Mutations at the interface of a nanobody and a phage tail assembly protein

The target was a phage tail assembly protein with this sequence: MADKPLKNRTVKLIDGTEIEVRPLKLSLLRPFMSKFALLSSVSEDNDKSMDILIECAQIAMKQFKPELAEDRAALEELLDLPTVYEIIDAASGVQNNETSAVLTSLTK

Its site was mostly helical, a patch of aromatic and aliphatic side chains bordered by polar and acidic ones. The binder was a nanobody (VHH) that started as: QLQLVESGGGLVQAGGSMRLSCAASRNVRYDIIGWHRQAPGKQRELVAKILFFAPTYADSVKGRFTISRDNTKNTVYLQMNSLKVEDTAVYYCAASRLLSSDSYWGQGTQVTVSS

Backbone model:
Amino acid sequence: MADKPLKNRTVKLIDGTEIEVRPLKLSLLRPFMSKFALLSSVSEDNDKSMDILIECAQIAMKQFKPELAEDRAALEELLDLPTVYEIIDAASGVQNNETSAVLTSLTK
Amino acid sequence: QLQLVESGGGLVQAGGSMRLSCAASRNVRYDIIGWHRQAPGKQRELVAKILFFAPTYADSVKGRFTISRDNTKNTVYLQMNSLKVEDTAVYYCAASRLLSSDSYWGQGTQVTVSS
Repeated sequence: MADKPLKNRTVKLIDGTEIEVRPLKLSLLRPFMSKFALLSSVSEDNDKSMDILIECAQIAMKQFKPELAEDRAALEELLDLPTVYEIIDAASGVQNNETSAVLTSLTK
Repeated sequence: QLQLVESGGGLVQAGGSMRLSCAASRNVRYDIIGWHRQAPGKQRELVAKILFFAPTYADSVKGRFTISRDNTKNTVYLQMNSLKVEDTAVYYCAASRLLSSDSYWGQGTQVTVSS
């Protein structure tokens, strides 16, 4: 009866560029999830946590804006932390009450 | 502002199971949500936390406890199985964001495991 479809999301980068974000295709989702799973083991280390988040965002940008994904240093000039959170949330495709079995096995 | 309300605590026999709930007053999809516990005379300790879809557990609860979330209800759960007397504590739900000094805490729910 009531539908709550996911809306396409737009994220604005520091330079004003707008990108559309959505769940990753499977070929990118697996490396993304493998990298993200490392976050649970380093969450008390802000530098390592930030590096992992940026790497996850870089993987996601291969789909959202490929021309920006090749140069990490350039990408870091365009992202702030709220933007990285939005990219990761959209890229993961994790909805409601989900814990991915793949991610659970990767975070042990 | 974020308010967290724990529920589900109570008395349970050793070997039993119990599920705690942490209801949030807003969407917490981007937050690190964790369960901490404090036994009498001890310091509060992390039990489990979840960031997006990546859980982390204290060694003392691995294999027995499972953290999960339901973003449609803004609620995080702690499923506790194979409970031991040493799991007796007040359990608190907490939320924070990476690189933020702000953290939000619930008032706690008592879990008592009897032998």

Residues are numbered sequentially along each chain, not by an antibody scheme. All structures and outcomes here were predicted rather than measured, and real binding may differ. At the start, the binder's CDR1 lay against target Y85 and D89, CDR2 gathered around target F36, and CDR3 reached target M50, L53 and L81. Each trial was built on and compared with the template, the best design up to that point.

The first trial was F52M in CDR2, where the phenylalanine rested on target F36, Y85, I88 and D89. Were the binder to take on this mutation, the predicted result would be improved binding. Methionine kept the same partners, so the contacts alone did not explain the gain, though a flexible chain may have fitted among them more easily than a rigid ring. F52M entered the template.

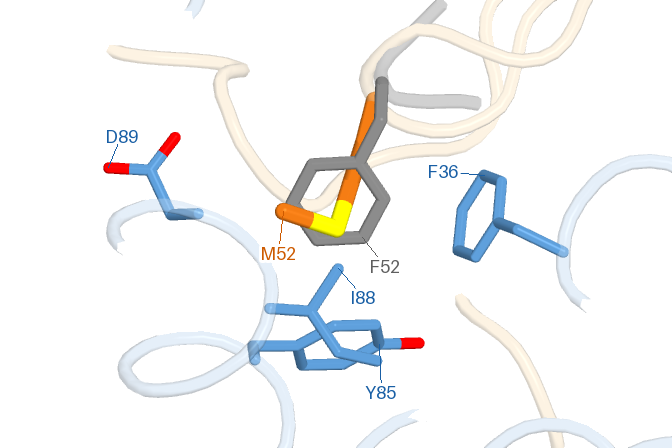
F52M beside target F36, Y85, I88 and D89, with the old side chain in gray, the new one in orange and target residues in blue. Only one of the repeated predictions is pictured each time, with dashes for its possible hydrogen bonds; only those that persist from model to model count as bonds in the text.

Next came M52V, replacing that methionine against target F36, Y85, I88 and D89. The model suggested that this severely hindered recognition of the target. The binder could no longer be placed reliably. Valine is short and branches close to the backbone, and it probably could not span the space that methionine and phenylalanine had filled. M52 stayed.

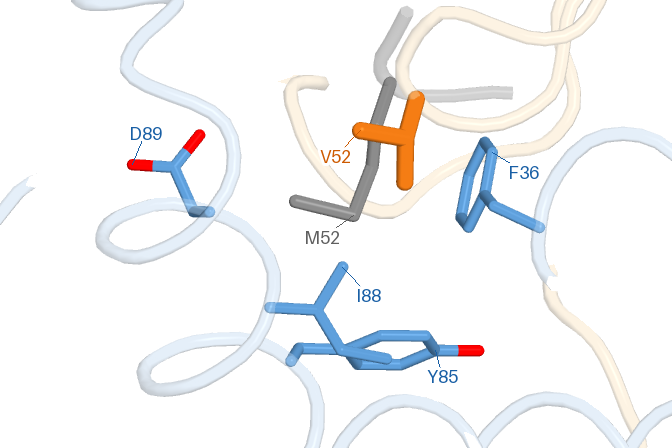
M52V among target F36, Y85, I88 and D89.

L51M/R97G/S103D changed a CDR2 leucine that touched target L39, along with two CDR3 residues that had no persistent contact. If tested, this variant would be expected to come out far behind the template. It gave no dependable pose and was dropped. Glycine might have loosened CDR3, but none of the three mutations was tried alone.

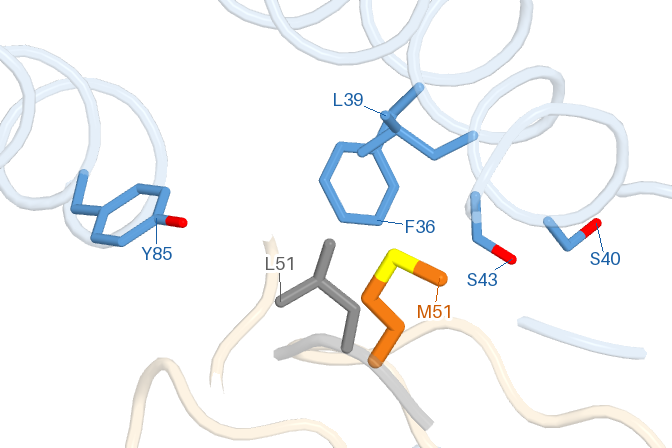
L51M near target F36, L39, S40, S43 and Y85.

F53Y added a hydroxyl to the CDR2 ring that lay against target M33, F36, I88, S92 and L103. Under this mutation, predicted affinity held roughly steady. Tyrosine touched target F36, V94 and L103, and binder K49 gained a salt bridge to target E44. The site apparently accepted either aromatic ring, and the template kept phenylalanine.

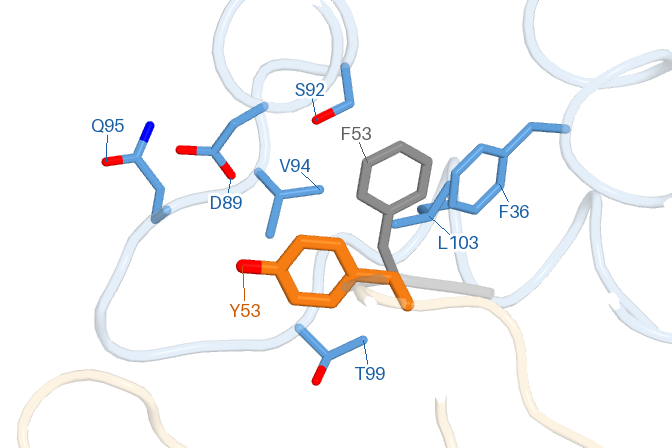
F53Y with target F36, S92, V94 and L103 among the surrounding residues.

Y30M/M52V/F53M altered the CDR1 tyrosine on target Y85 and D89, together with two CDR2 residues whose shared partners were target F36 and I88. Were the binder to adopt all three, the expected result would be a loss of binding. The pose shifted: M30 met target I88 and D89, V52 retained only target F36, and M53 grazed target T107. Binder A54 left target F36, while CDR3 picked up target L39, S43 and Y85. Thinner CDR2 packing was a plausible cause, although it was unclear why the set did less harm than M52V alone. It was not kept.

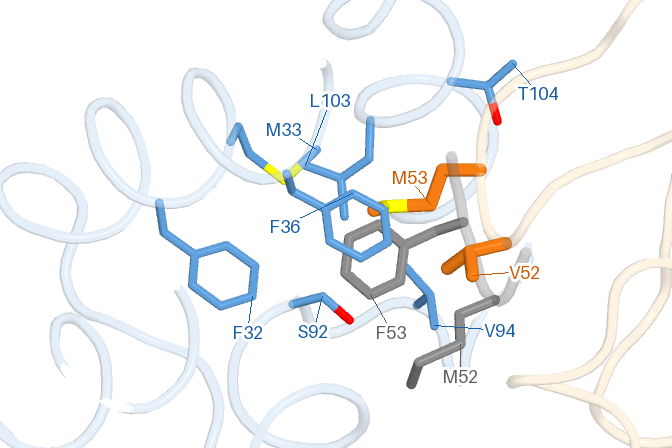
F53M and M52V near target F32, M33, F36, S92, V94 and L103.

L98R put arginine in place of a CDR3 leucine that leaned on target S49. The model indicated that recognition was badly impaired, and it offered no trustworthy arrangement of the complex. A long, charged side chain was probably hard to accommodate at the edge of the hydrophobic patch. The leucine remained.

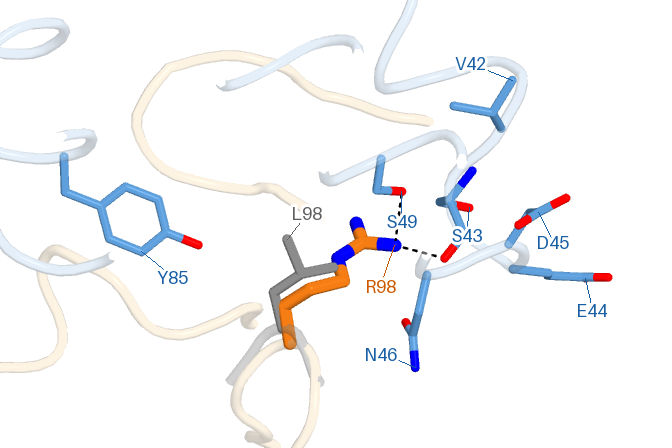
L98R beside target S43, E44, D45, N46, S49 and Y85.

L51N exchanged the leucine on target L39 for an amide of similar size. In a test, it would be predicted to fall far behind the template. No convincing pose emerged, and the mutation was discarded. Asparagine would likely have given up hydrogen bonds to water without finding replacements on this nonpolar surface.

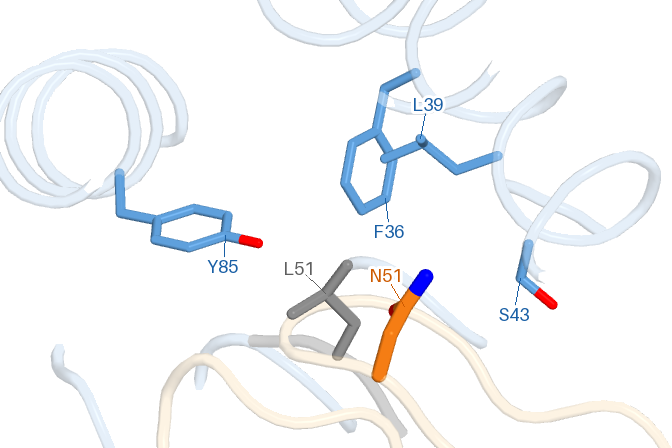
L51N facing target F36, L39, S43 and Y85.

Y30L made an aliphatic residue of the tyrosine that covered target Y85 and D89. Under Y30L, computed affinity went down. The binder's placement became uncertain, leaving no contacts to interpret. Leucine may have been a poor match for this partly acidic border, and the tyrosine was retained.

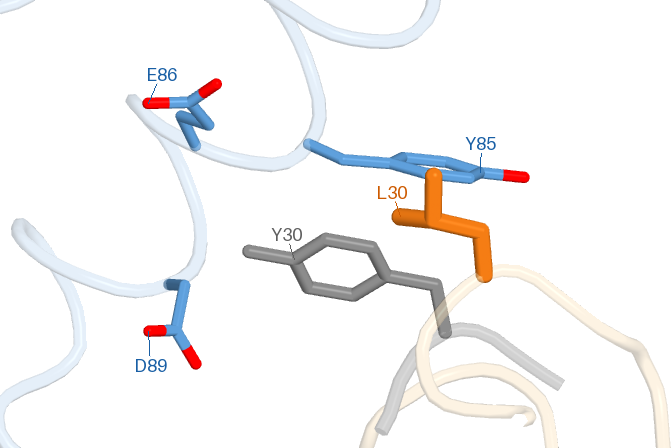
Y30L next to target Y85, E86 and D89.

Y30N then put a small polar residue at the same spot over target Y85 and D89. Were the binder to carry it, predicted binding would be essentially unchanged. Asparagine still touched target Y85, though not D89. A ring thus seemed dispensable here, and the polar character that asparagine shares with tyrosine may have mattered more. The template was left as it was.

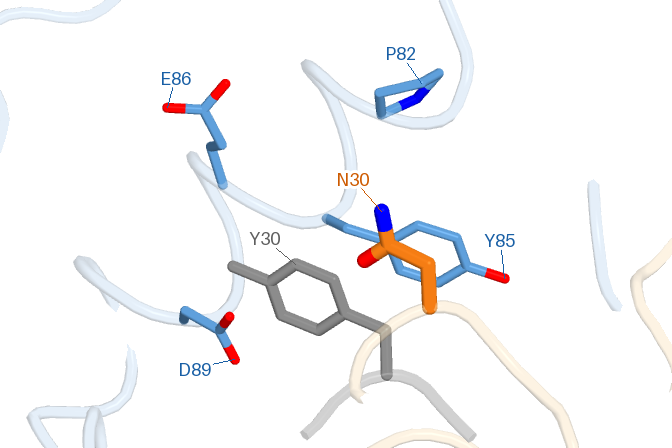
Y30N alongside target P82, Y85, E86 and D89.

Y30F/F53P/L98G involved all three loops: Y30 on target Y85 and D89, F53 in the patch around target M33, F36 and I88, and L98 on target S49. The model suggested a large setback for recognition and could not settle on a pose. Proline removed a broad aromatic surface and glycine removed a side chain altogether. Either could also have disturbed its loop, but the effects could not be separated, and the set was dropped.

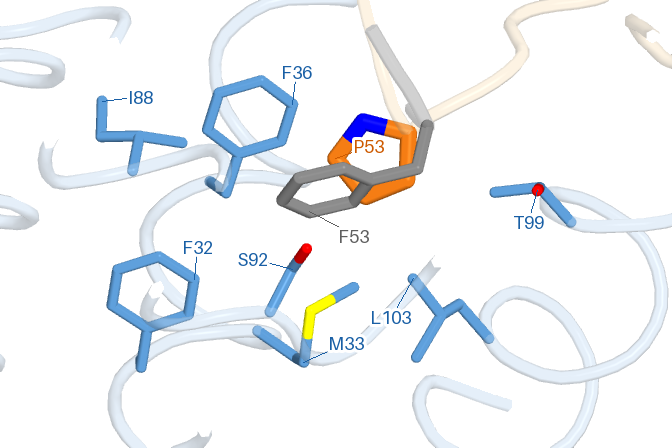
F53P, with the variant laid onto the earlier design's pose, near target F32, M33, F36, I88 and S92.

T56D introduced a negative charge at a CDR2 position that only brushed target S40. If tested, it should come out about level with the template, according to the prediction. Aspartate made only glancing contact with target S40 and S41, so the position was probably too peripheral to matter much. Threonine stayed.

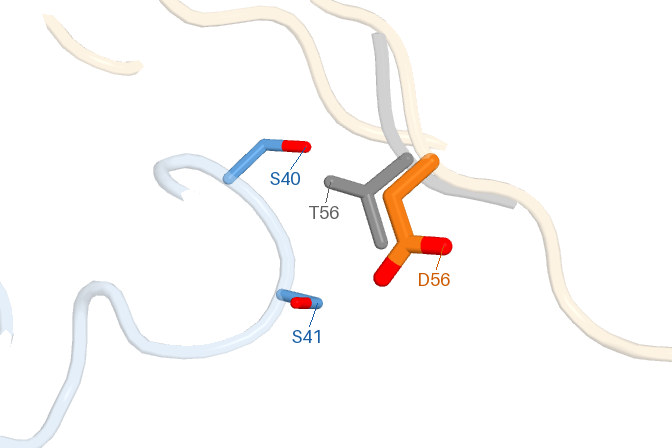
T56D near target S40 and S41.

L99F enlarged the CDR3 leucine that sat against target N46 and M50. Under this mutation, modelled affinity went up. The ring kept both partners and also reached target S49, L53 and L81. Binder L98 moved from target S49 to L39 and S43, and binder K49 gained a hydrogen bond to the backbone of target S40. Phenylalanine likely filled a hydrophobic recess that leucine had only partly occupied. L99F joined F52M in the template.

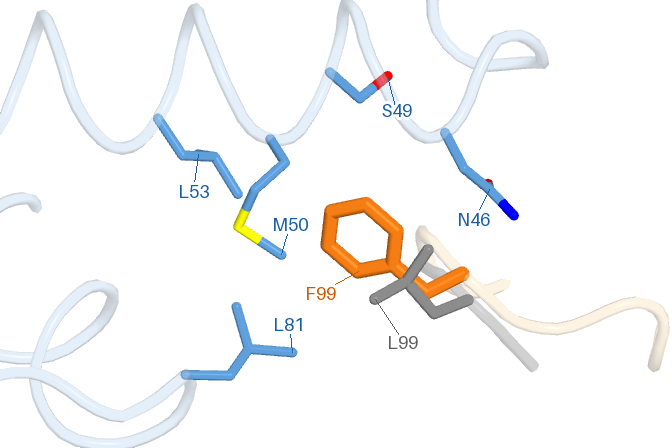
L99F among target N46, S49, M50, L53 and L81.

The next trial was R29Y/Y30N/F53Q. Binder R29 had formed a salt bridge with target D89 and a hydrogen bond to target N96, Y30 had touched target Y85, and F53 had nestled among target F32, M33, F36, I88, S92 and V94. Were the binder to take on this set, a large loss of binding would be expected. Y29 lay against target D89 and V94 with no charge to pair, N30 stayed on target Y85, and Q53 hydrogen-bonded to target S92 and touched V94. New contacts from binder I32 and A54 evidently did not compensate. Since Y30N had been neutral on the previous template, the likelier causes were the lost salt bridge, the lost ring at 53, or both. The set was not carried forward.

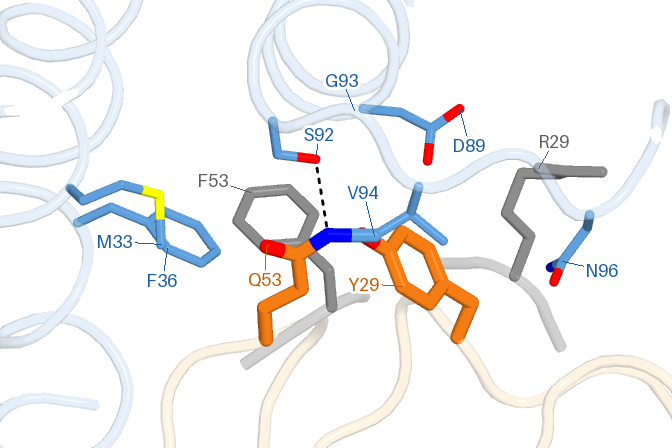
F53Q and R29Y with target M33, F36, D89, S92, V94 and N96.

L51F placed a ring where the leucine now contacted target F36 and L39. The model suggested that this enhanced recognition. Phenylalanine held both contacts and extended to target Y85. In exchange, binder M52 lost target Y85, L98 lost target L39, and K49 lost its hydrogen bond to target S40. Packing against the target's aromatic rings presumably outweighed those losses, consistent with the poor showing of asparagine here. L51F became part of the template.

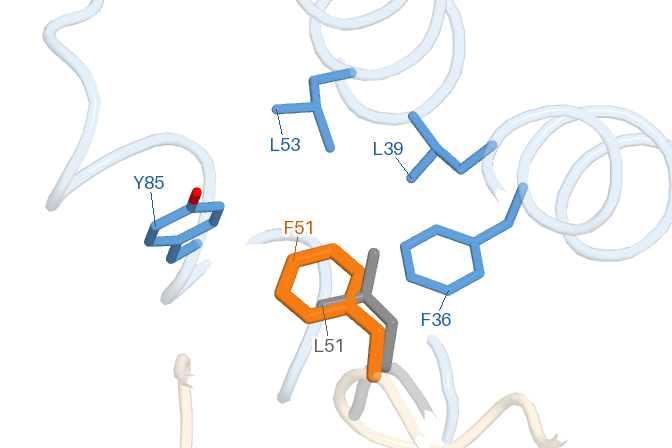
L51F beside target F36, L39, L53 and Y85.

F99M substituted a flexible chain for the ring that touched target N46, S49, M50, L53 and L81. If tested, it would be expected to finish behind the template. Methionine kept target N46, M50 and L81 but missed S49 and L53, although binder L98 regained target S49 and K49 hydrogen-bonded to target S43. Like leucine, methionine seemed to fill the recess less completely, and F99 was retained.

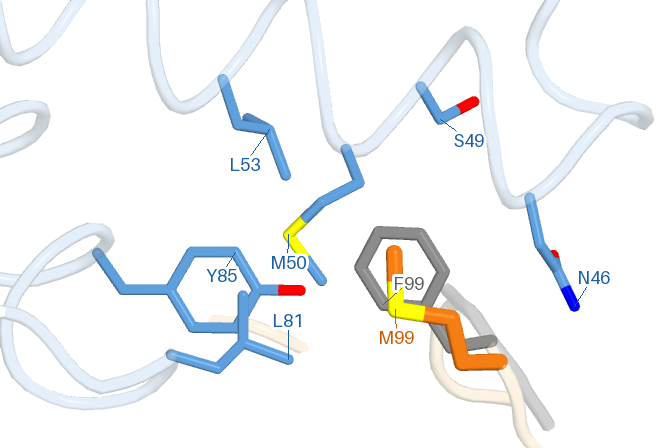
F99M surrounded by target N46, S49, M50, L53, L81 and Y85.

L98M changed a leucine that by now only skimmed target S43, S49, L53 and Y85. Under L98M, predicted affinity stayed about the same. Methionine settled against target L39. Compared with the arginine result, this suggested that an uncharged, nonpolar substitute was tolerated, but the template did not change.

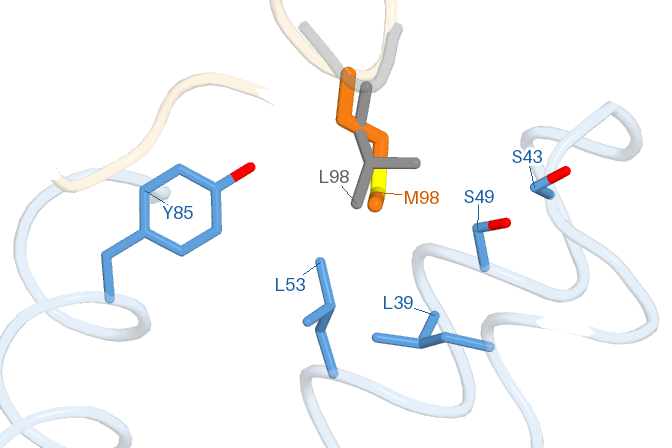
L98M near target L39, S43, S49, L53 and Y85.

S101P put proline at a CDR3 position with no lasting target contact. Were the binder to acquire it, no appreciable change in binding would be predicted. Proline also stayed clear of the target, and a backbone hydrogen bond between binder N71 and target N96 disappeared without evident cost. The loop seemed to tolerate the restraint without benefiting, so serine remained.

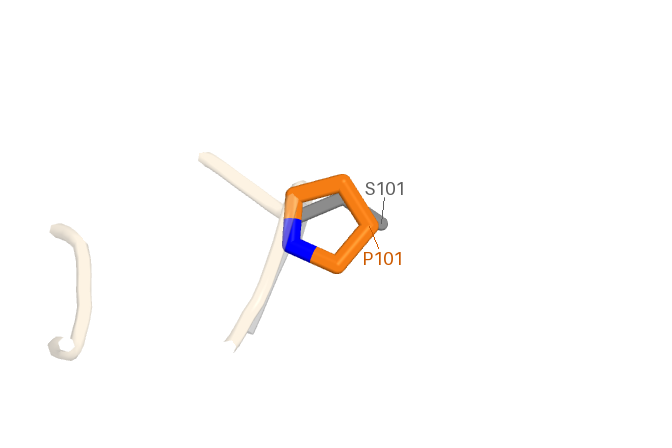
S101P, with no target residue close enough to be drawn.

I33M/A54L/L98M combined mutations at a CDR1 isoleucine with no stable contact, a CDR2 alanine on target F36, and the CDR3 leucine that skimmed target S43, S49, L53 and Y85. The model suggested that together they improved recognition. L54 covered target A37 as well as F36, while binder M33 made no regular contact, M98 touched the target only lightly, and F53 lost target F32. The added nonpolar surface at 54 was a plausible explanation, particularly as L98M alone had been neutral, but an indirect effect of I33M or cooperation among the three remained possible. All three were kept.

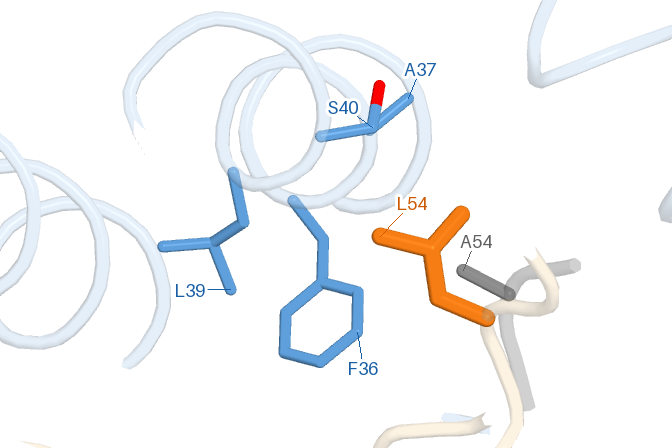
A54L next to target F36, A37, L39 and S40.

The best design overall carried I33M/L51F/F52M/A54L/L98M/L99F. Its interface was modelled with confidence, and it was predicted to bind far better than the starting nanobody. Its sequence was: QLQLVESGGGLVQAGGSMRLSCAASRNVRYDIMGWHRQAPGKQRELVAKIFMFLPTYADSVKGRFTISRDNTKNTVYLQMNSLKVEDTAVYYCAASRMFSSDSYWGQGTQVTVSS

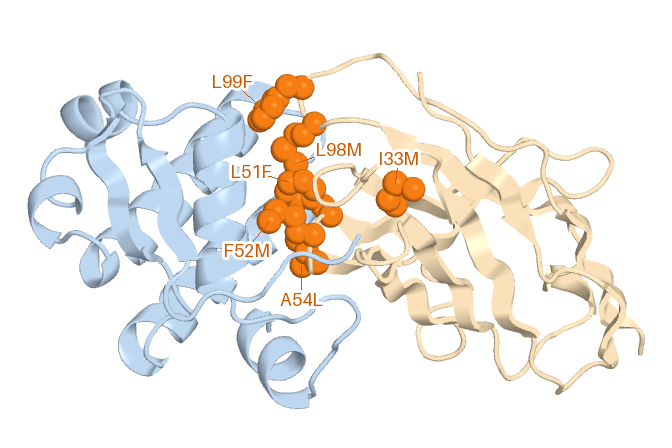
The whole final complex, with the target in pale blue, the binder in pale orange and side chains that differ from the start as orange spheres.

Against this target, the predictions favored a hydrophobic CDR2 wrapped around target F36. That meant phenylalanine at binder position 51, reaching target L39 and Y85, methionine at 52 against target I88 and D89, and an aromatic ring at 53 toward target V94. Leucine at 54 extended this cluster, though it was only tried in combination. In CDR3 they favored phenylalanine at 99 over leucine or methionine for the recess lined by target M50, L53 and L81, with either leucine or methionine at 98. At the polar border, binder R29 kept its salt bridge to target D89, although its contribution was never isolated, and position 30 accepted tyrosine or asparagine. The mutations at binder positions 56 and 101 made little difference.

The predictions argued against asparagine at binder position 51, valine at 52, arginine at 98 and leucine at 30, and every combination that removed the ring at 53 also fared worse. Overall, they favored nonpolar side chains shaped to fill the helical surface, with polar and charged groups kept to its rim.